User: The target is a betaproteobacterial protein containing an autoinducer binding domain. Its sequence is: MLPGGYSAVMQARDRGEFREEVVRFTHKLGFETVSAIAIIDHGMGKSEFINIDNTPADYGEPYADPTYYRRDPVMQHCKRQSVPIIWNQETYVEHGAADLWEQQATYGYRTGIAMALHLPEGKHFLLGVDRDQPLPADPEELQRLVADLQLFAVHAQDAAMRLLVPPRNSPNALR

The starting minibinder is: SSSRLVSVLFALFFLRRFFKGLSDVRLRVAVADGVSEDEIFRKIIESLRRGGSDGSDDIYIIVPVDS

Predicted starting complex, target first:
Amino acid sequence: MLPGGYSAVMQARDRGEFREEVVRFTHKLGFETVSAIAIIDHGMGKSEFINIDNTPADYGEPYADPTYYRRDPVMQHCKRQSVPIIWNQETYVEHGAADLWEQQATYGYRTGIAMALHLPEGKHFLLGVDRDQPLPADPEELQRLVADLQLFAVHAQDAAMRLLVPPRNSPNALR
Amino acid sequence: SSSRLVSVLFALFFLRRFFKGLSDVRLRVAVADGVSEDEIFRKIIESLRRGGSDGSDDIYIIVPVDS
């Protein structure tokens, strides 16, 4: 049973409180790491990317090869669909990306759930949770985790857009 | 429009697992028409490697057409 308070994240007053609420929910759901990403497409070739995560500090050299990042099947799914993706090693093997999974697994990214909310006004909110353990084997338990994460994401995106977007006057807000 | 830029920004989700420079960061990116996804990605990575993050972590990246 997921604990109540999906809307508690909406009470966050700043980026730090938002991060704390996101991490708290992630841990209660049984996952170790989370990334909450806001992408804002302003049009005319202008966009913003805002990331809040609890990723551990000790990582290797980043890949600079742009063709490498295109192979991640979780990102490709989330880019095109709002339906959550449940992923594990088999997901990556089935998409010809077993090497990507093998590398990320050394950092504890063995299983997870990710989703993107594609919102009005060019806004996208991505939420991904990861852990170093198998996902629940019981389909009903797994389904409840996905549903709870998605319900949380809806509330988290509202807070994220309010707190992470710069405080700039909207022309429409002045009328 | 901005579809190529947004596509690259989605791909940064994968990179966050390996690149600490994306943690708690805000990127503001402006890209000229006709610039490829590969060039956008390279410019973003180059900018992140040079630093410039601070307490606000606002990073501005401009990707022009070839001069």

Where does it sit?

Model: Its first helix lies across the target's sheet, a binder strand pairs with the sheet's edge, and its second helix sits near target Pro66 and Arg70. All structures and binding effects here come from computation, not measurement. Each variant is built on and compared with the incumbent, the best design so far.

User: Take L9F, F10L, S23L and L27Y. Binder Leu9 and Leu27 touch target Phe49, binder Phe10 sits among target Ile39, Cys78, Lys79, His118 and His124, and binder Ser23 hydrogen-bonds to target Asp53. Do these sacrifice binding strength?

Model: Yes, predicted strength drops. Binder Leu10 reaches target Leu126 but loses Ile39, Cys78 and His124, and the Asp53 bond disappears. Leucine may underfill the pocket, though any of the four changes could contribute.

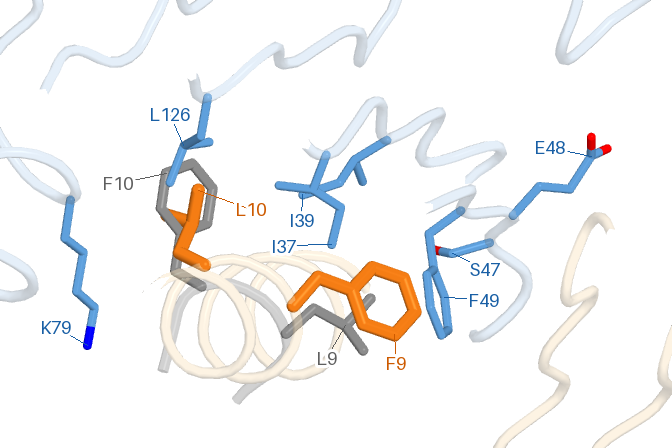
F10L and L9F near target Ile39, Phe49 and Leu126, with old side chains gray, new ones orange and target residues blue. Only one of the repeated predictions is pictured each time, with dashes for its possible hydrogen bonds; the text goes by what most predictions agree on, which may be fewer bonds.

User: Binder Ala11 touches target Tyr69, and binder Phe19 grazes target Pro62. Give me a call on A11F with F19N: keep, cut, or indifferent?

Model: Cut; predicted binding worsens greatly. Binder Phe11 meets target Met75 instead, and binder Asn19 rests on target Pro62. A ring may be too bulky on this face of the helix.

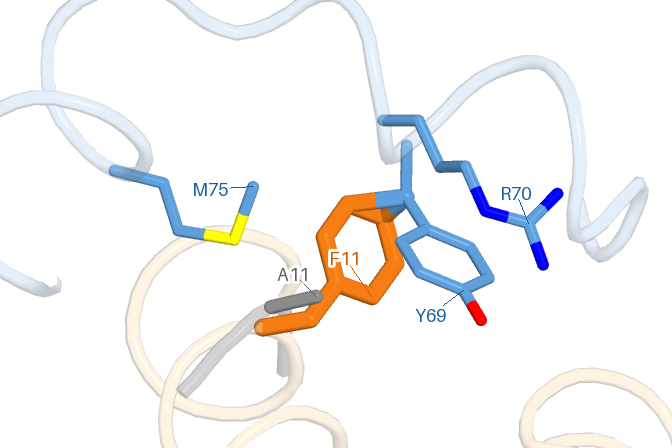
A11F beside target Tyr69, Arg70 and Met75.

User: Binder Val6 touches target Asp41, and binder Phe10 occupies its pocket. How would you describe the impact of V6I with F10R?

Model: Strongly negative, most likely. No reliable pose is predicted, so the new contacts are unknown. Burying arginine beside target Lys79 is a plausible problem.

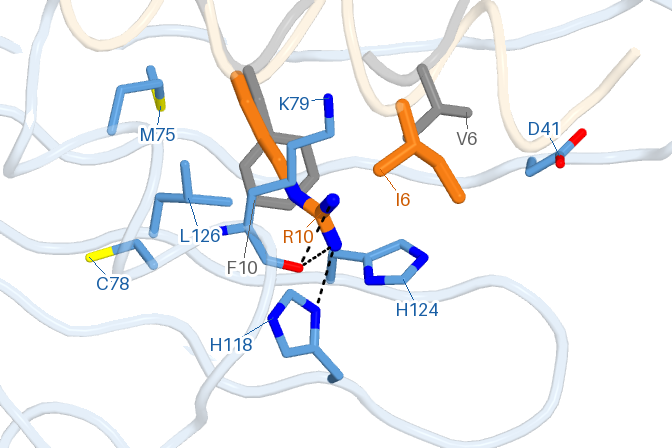
F10R and V6I near target Asp41, Lys79 and His124.

User: Consider L12M, R17E, L22Q and R26K. Binder Leu12 touches target Phe49, and binder Leu22 bonds through its backbone to target Asn51. Binder Arg17 and Arg26 form salt bridges with target Asp130 and Glu48, respectively. In the model, do these tighten or loosen the complex?

Model: They loosen the modelled complex. Both salt bridges vanish, binder Glu17 lands near the like-charged target Glu61, and binder Lys26 turns to target Arg15 and Leu164. Binder Met12 and Gln22 make little contact. Lost charge pairing probably contributes.

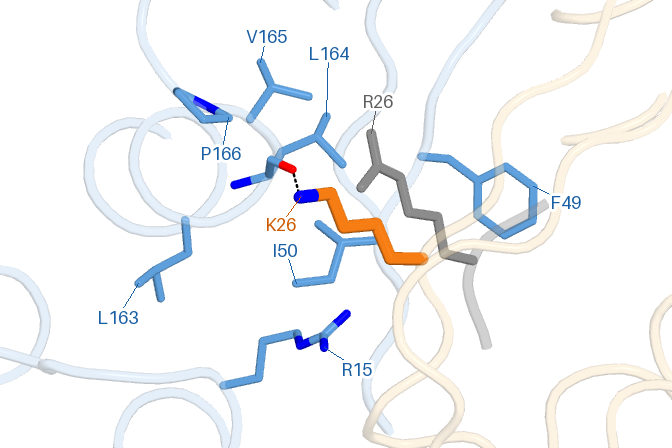
R26K near target Arg15, Ile50 and Leu164.

User: Binder Val8 has no lasting target contact, while binder Arg42 lies against target Pro66. Do V8M and R42A sacrifice strength?

Model: Yes, a great deal of predicted strength. Binder Met8 gains target Tyr69, while binder Ala42 loses touch with the target. The second helix may lose support, but that trade hardly explains so large a drop.

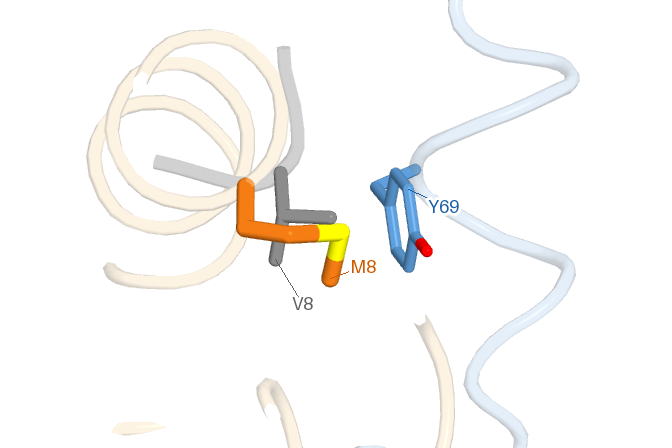
V8M beside target Tyr69.

User: Binder Ser7 hydrogen-bonds to target Lys79. Binder Lys20 bonds to the backbone of target Thr55 and touches Ala57. Keep, cut, or indifferent on S7Q with K20Y?

Model: Cut; computed binding is much worse. Binder Gln7 preserves the bond to target Lys79, but binder Tyr20 only skims the target loop from Ala57 to Tyr59. Losing the lysine's hold on that loop is the likelier cause.

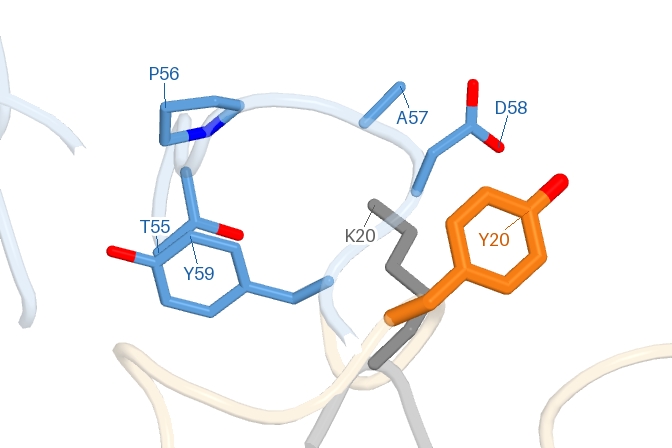
K20Y along the target loop from Thr55 to Tyr59.

User: Binder Arg16 bonds to target Ser35 and pairs with Asp130, and binder Leu27 rests on target Phe49. What is the impact of R16S with L27F?

Model: Negative, the model suggests. Binder Ser16 bonds to target Asn51 instead, and binder Phe27 keeps the leucine's contacts. Binder Ser7 also loses its bond to target Lys79. Either the missing arginine or the added ring could be responsible.

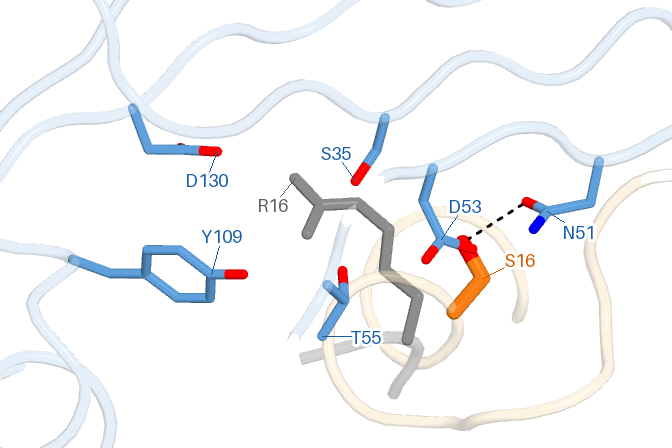
R16S near target Ser35, Asn51 and Asp130.

User: Binder Leu5 lies on target Lys46 and Ser47, and binder Arg16 still engages target Ser35 and Asp130. Do L5F and R16H tighten or loosen the complex?

Model: They loosen it greatly in the model. Binder Phe5 shifts to target Gly45, binder His16 bonds to target Asp53, and binder Arg26 loses its salt bridge to target Glu48. The rings may disturb how the helix sits on the sheet.

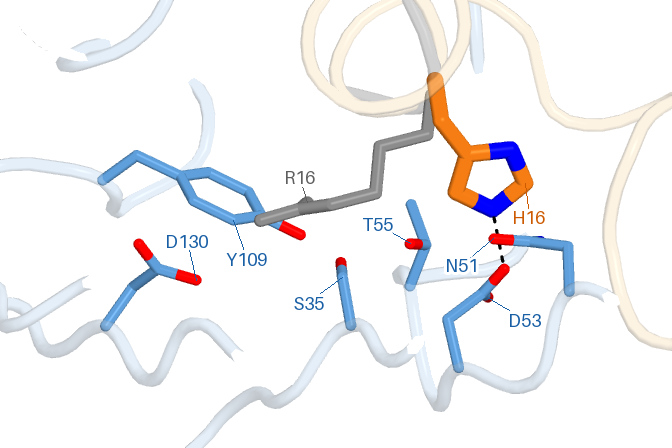
R16H near target Ser35, Asp53 and Asp130.

User: Take L5A, V8L, F18R and D38Y. Binder Leu5 covers target Lys46 and Ser47, and binder Val8 has no stable partner. Binder Phe18 touches target Gln103, Gln104 and Tyr107, and binder Asp38 pairs with target Arg70. Is strength sacrificed?

Model: Yes, heavily, as predicted, and no dependable pose emerges. Two hydrophobic side chains and a salt bridge are given up together, so no single cause stands out.

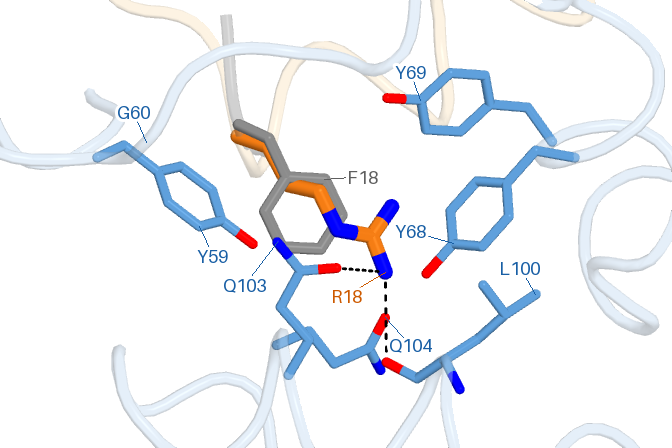
F18R near target Tyr59, Gln103 and Gln104.

User: Binder Phe13 lies on target Ile37, Leu126 and Gly128. Binder Arg17 bonds to target Tyr92 and Gln104 as well as Asp130. Your call on F13M with R17Y?

Model: Cut; predicted binding worsens. Binder Met13 loses target Gly128, and binder Tyr17 makes only a hydrogen bond to target Asp130 in place of the salt bridge. A flat ring probably covers the sheet better at position 13, and a positive charge probably suits position 17.

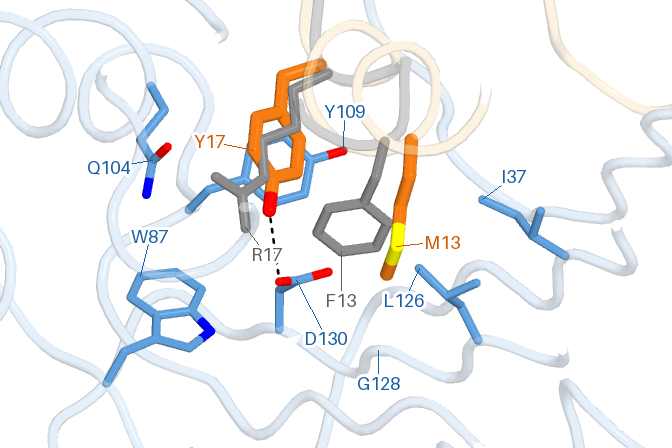
R17Y and F13M near target Ile37, Gly128 and Asp130.

User: Binder Phe14 touches target Asp72 and Met75, while binder Ser36 has no regular contact. How would you describe the impact of F14Q with S36E?

Model: Positive, most likely, and this variant becomes the incumbent. Binder Gln14 hydrogen-bonds to target Asp72 and Tyr92, while binder Glu36 stays clear of the target. An amide may satisfy these polar neighbours as phenylalanine cannot, though the two changes are not tested apart.

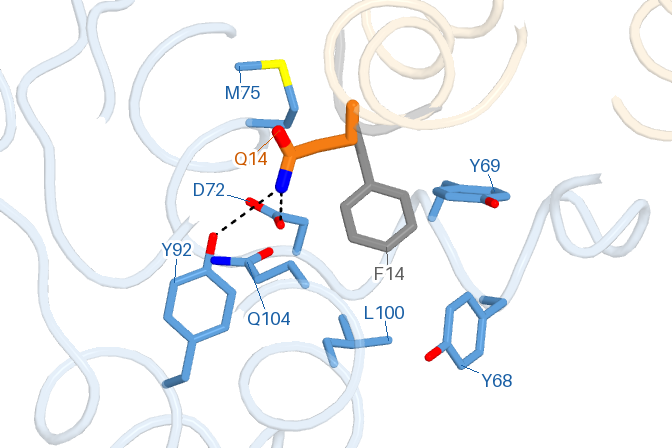
F14Q among target Asp72, Met75 and Tyr92.

User: Binder Leu27 pairs with and lies against target Phe49, and binder Ala30 brushes target Gly45 and Lys46. Do L27Q and A30L tighten or loosen things?

Model: They loosen the modelled complex considerably. Binder Gln27 keeps the same contacts and binder Leu30 meets target Lys46, so contacts explain little. A polar side chain may be a poor neighbour for target Phe49.

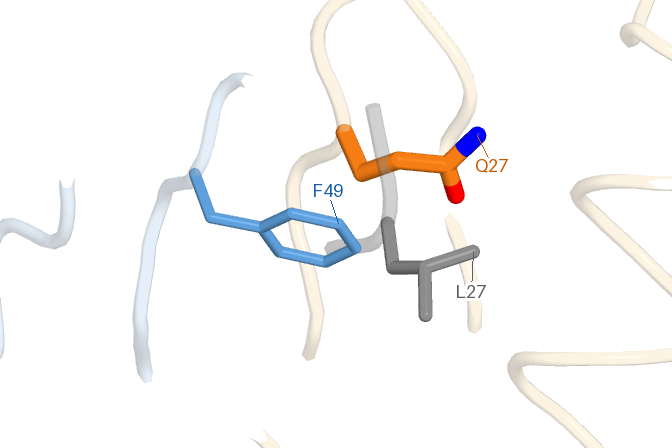
L27Q beside target Phe49.

User: Binder Leu5 sits on target Lys46 and Ser47. Binder Arg26 pairs with target Glu48 and touches Ile50 and Pro166. Do L5F and R26S sacrifice strength?

Model: Yes, predicted strength falls sharply, and the model cannot place the binder with confidence. Serine cannot form the salt bridge, and phenylalanine at position 5 again appears in a much poorer variant.

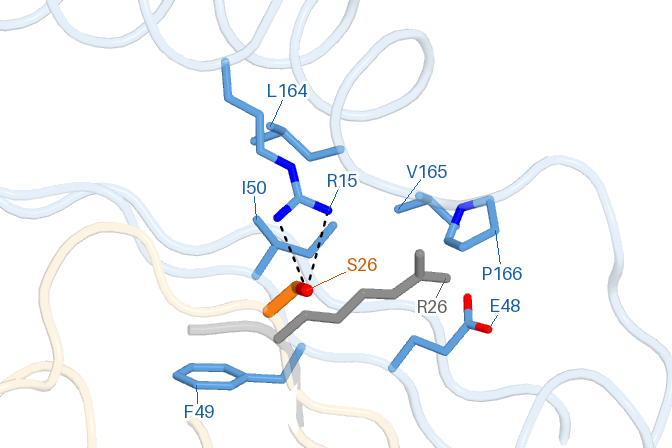
R26S near target Glu48, Ile50 and Pro166.

User: Consider F18W, S23N, D24V and E37D. Binder Phe18 touches target Pro62, Gln104 and Tyr107, and binder Ser23 bonds to target Asp53. Binder Asp24 pairs with target Arg19 and the Asn51 backbone, and binder Glu37 grazes target Arg70. Keep, cut, or indifferent?

Model: Cut; predicted binding is far worse. Binder Trp18 and Asp37 hold no lasting contact, and binder Asn23 loses the hydrogen bond. Binder Val24 touches target Arg15 and Ile52 but loses the strand pairing with Asn51. Tryptophan may not fit, and the strand may fray.

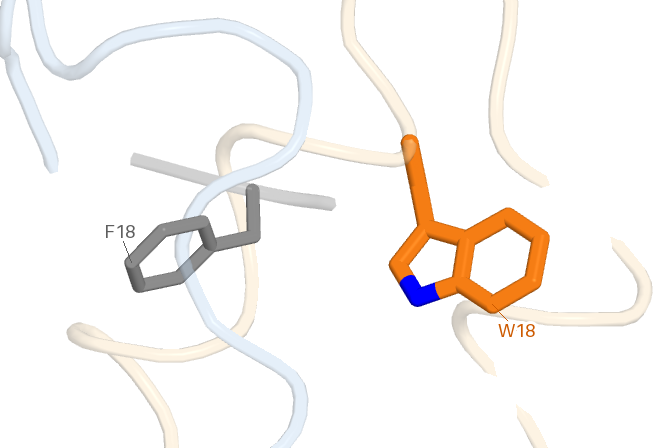
F18W, with the old binder laid onto the new pose and no target residue close enough to draw.

User: Binder Ala11 now just brushes target Tyr69, and binder Arg16 holds target Ser35 and Asp130. What is the impact of A11G with R16S?

Model: Positive, by the prediction, so this is the new incumbent. Binder Gly11 and Ser16 touch the target only lightly, while binder Phe18 gains target Tyr109 and binder Glu37 bonds to target Tyr69. Smaller residues may let the helix settle. R16S fared worse alongside L27F on an earlier incumbent, so its effect may depend on its company.

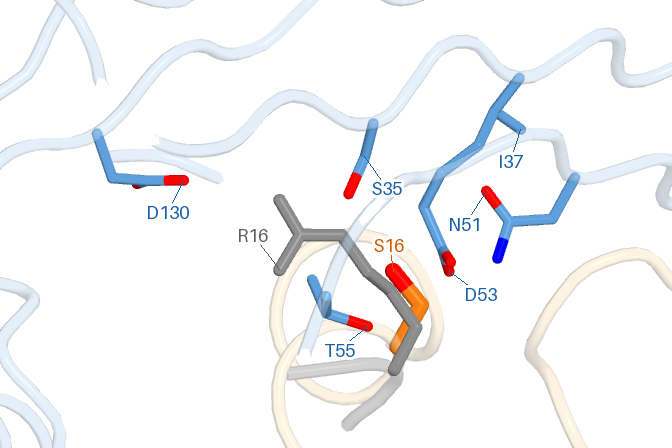
R16S near target Ser35, Ile37 and Asn51.

User: Binder Phe10 sits among target Ile39, Lys79, His118 and His124, and binder Phe41 touches target Ala64, Pro66 and Tyr69. Do F10Y and F41Y tighten or loosen the complex?

Model: Neither; the modelled complex holds about as well, and the incumbent stays. Binder Tyr10 bonds to target His124, and binder Tyr41 to the backbone of target Tyr63. The rings remain, and the new bonds may merely repay the cost of taking hydroxyls out of water.

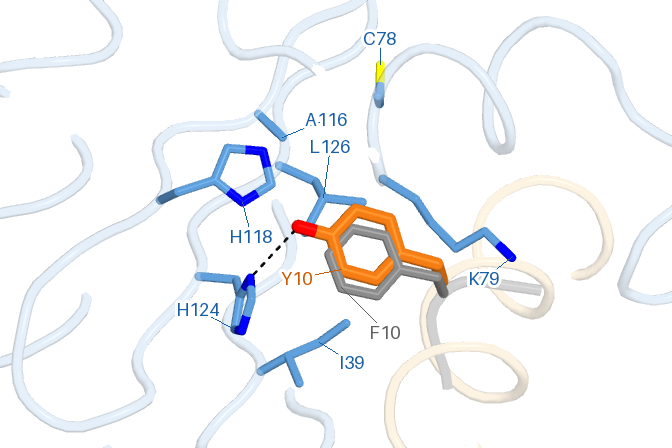
F10Y among target Ile39, Lys79 and His124.

User: Take L12M, F13L, V25L and E37D. Binder Leu12 and Val25 touch target Phe49, binder Phe13 covers target Ile37, Ala114 and Leu126 through Gly128, and binder Glu37 bonds to target Tyr69. Is strength sacrificed?

Model: Yes, the predicted loss is large, with no trustworthy pose. Even conservative changes can add up. As with F13M, removing the ring may leave the sheet poorly covered.

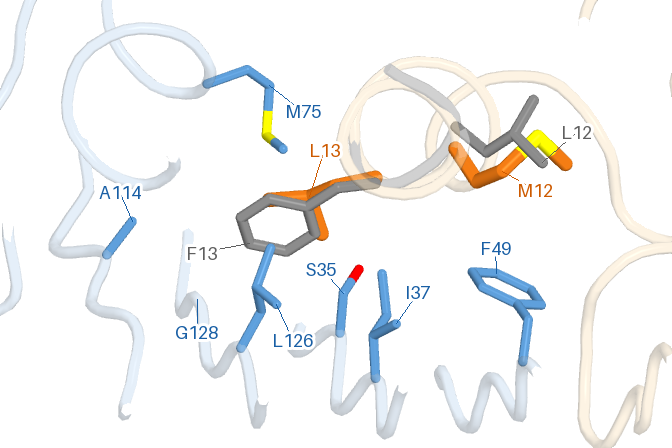
F13L and L12M near target Ile37, Phe49 and Leu126.

User: Consider G21P, D24Q, A30E and S53E. Binder Gly21 and Ser53 lack steady contacts, and binder Ala30 skims target Gly45 and Lys46. Binder Asp24 pairs with target Arg19 but lies near the like-charged Asp53. Your call?

Model: Keep; predicted binding improves, giving a new incumbent. Binder Gln24 lies against target Arg19 and Ile52 and, unlike valine, preserves the pairing with Asn51. Binder Glu30 meets target Lys46, binder Pro21 grazes target Asp58, and binder Glu53 stays clear. Binder Gln14 loses its bond to target Asp72 but stays in contact. Relief of charge repulsion and a stiffer loop may help, though no change is isolated.

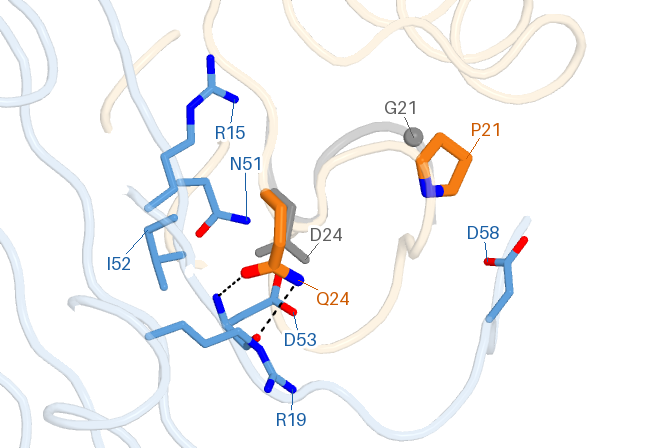
D24Q and G21P near target Arg19, Asn51, Asp53 and Asp58.

User: Which design comes out best?

Model: That incumbent, which carries A11G, F14Q, R16S, G21P, D24Q, A30E, S36E and S53E. It is predicted to bind far better than the start, with a confidently modelled interface. Its sequence is: SSSRLVSVLFGLFQLSRFFKPLSQVRLRVEVADGVEEDEIFRKIIESLRRGGEDGSDDIYIIVPVDS

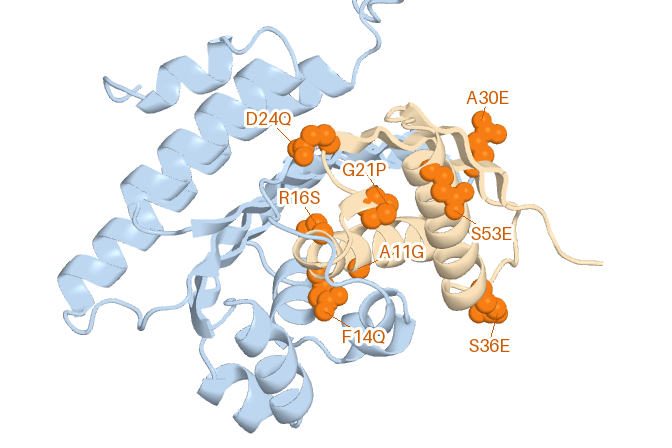
The final complex, with the target pale blue, the binder pale orange and side chains that differ from the start as orange spheres.

User: What does this target want from a binder?

Model: The predictions favor aromatic anchors on the first helix: phenylalanine or tyrosine at binder position 10 near target His124, Phe13 over target Ile37 and Gly128, and Phe18 among target Tyr59, Tyr107 and Tyr109. Between them, they favor small residues at binder positions 11 and 16 and glutamine at 14, near target Asp72.

Along the sheet's edge, they favor unbroken backbone pairing from target Gly45 to Asn51, with leucines at binder positions 5 and 27 and a neutral, polar Gln24. The best design also retains binder Lys20 on the target's Thr55 loop, and salt bridges from binder Arg17, Arg26 and Asp38 to target Asp130, Glu48 and Arg70, respectively.

They disfavor replacing the anchors with aliphatic or charged residues, putting tryptophan at binder position 18, adding rings at 5, 11 or 27, and losing the arginines at 17 and 26. Every variant combines changes, so these preferences for individual positions remain inferences.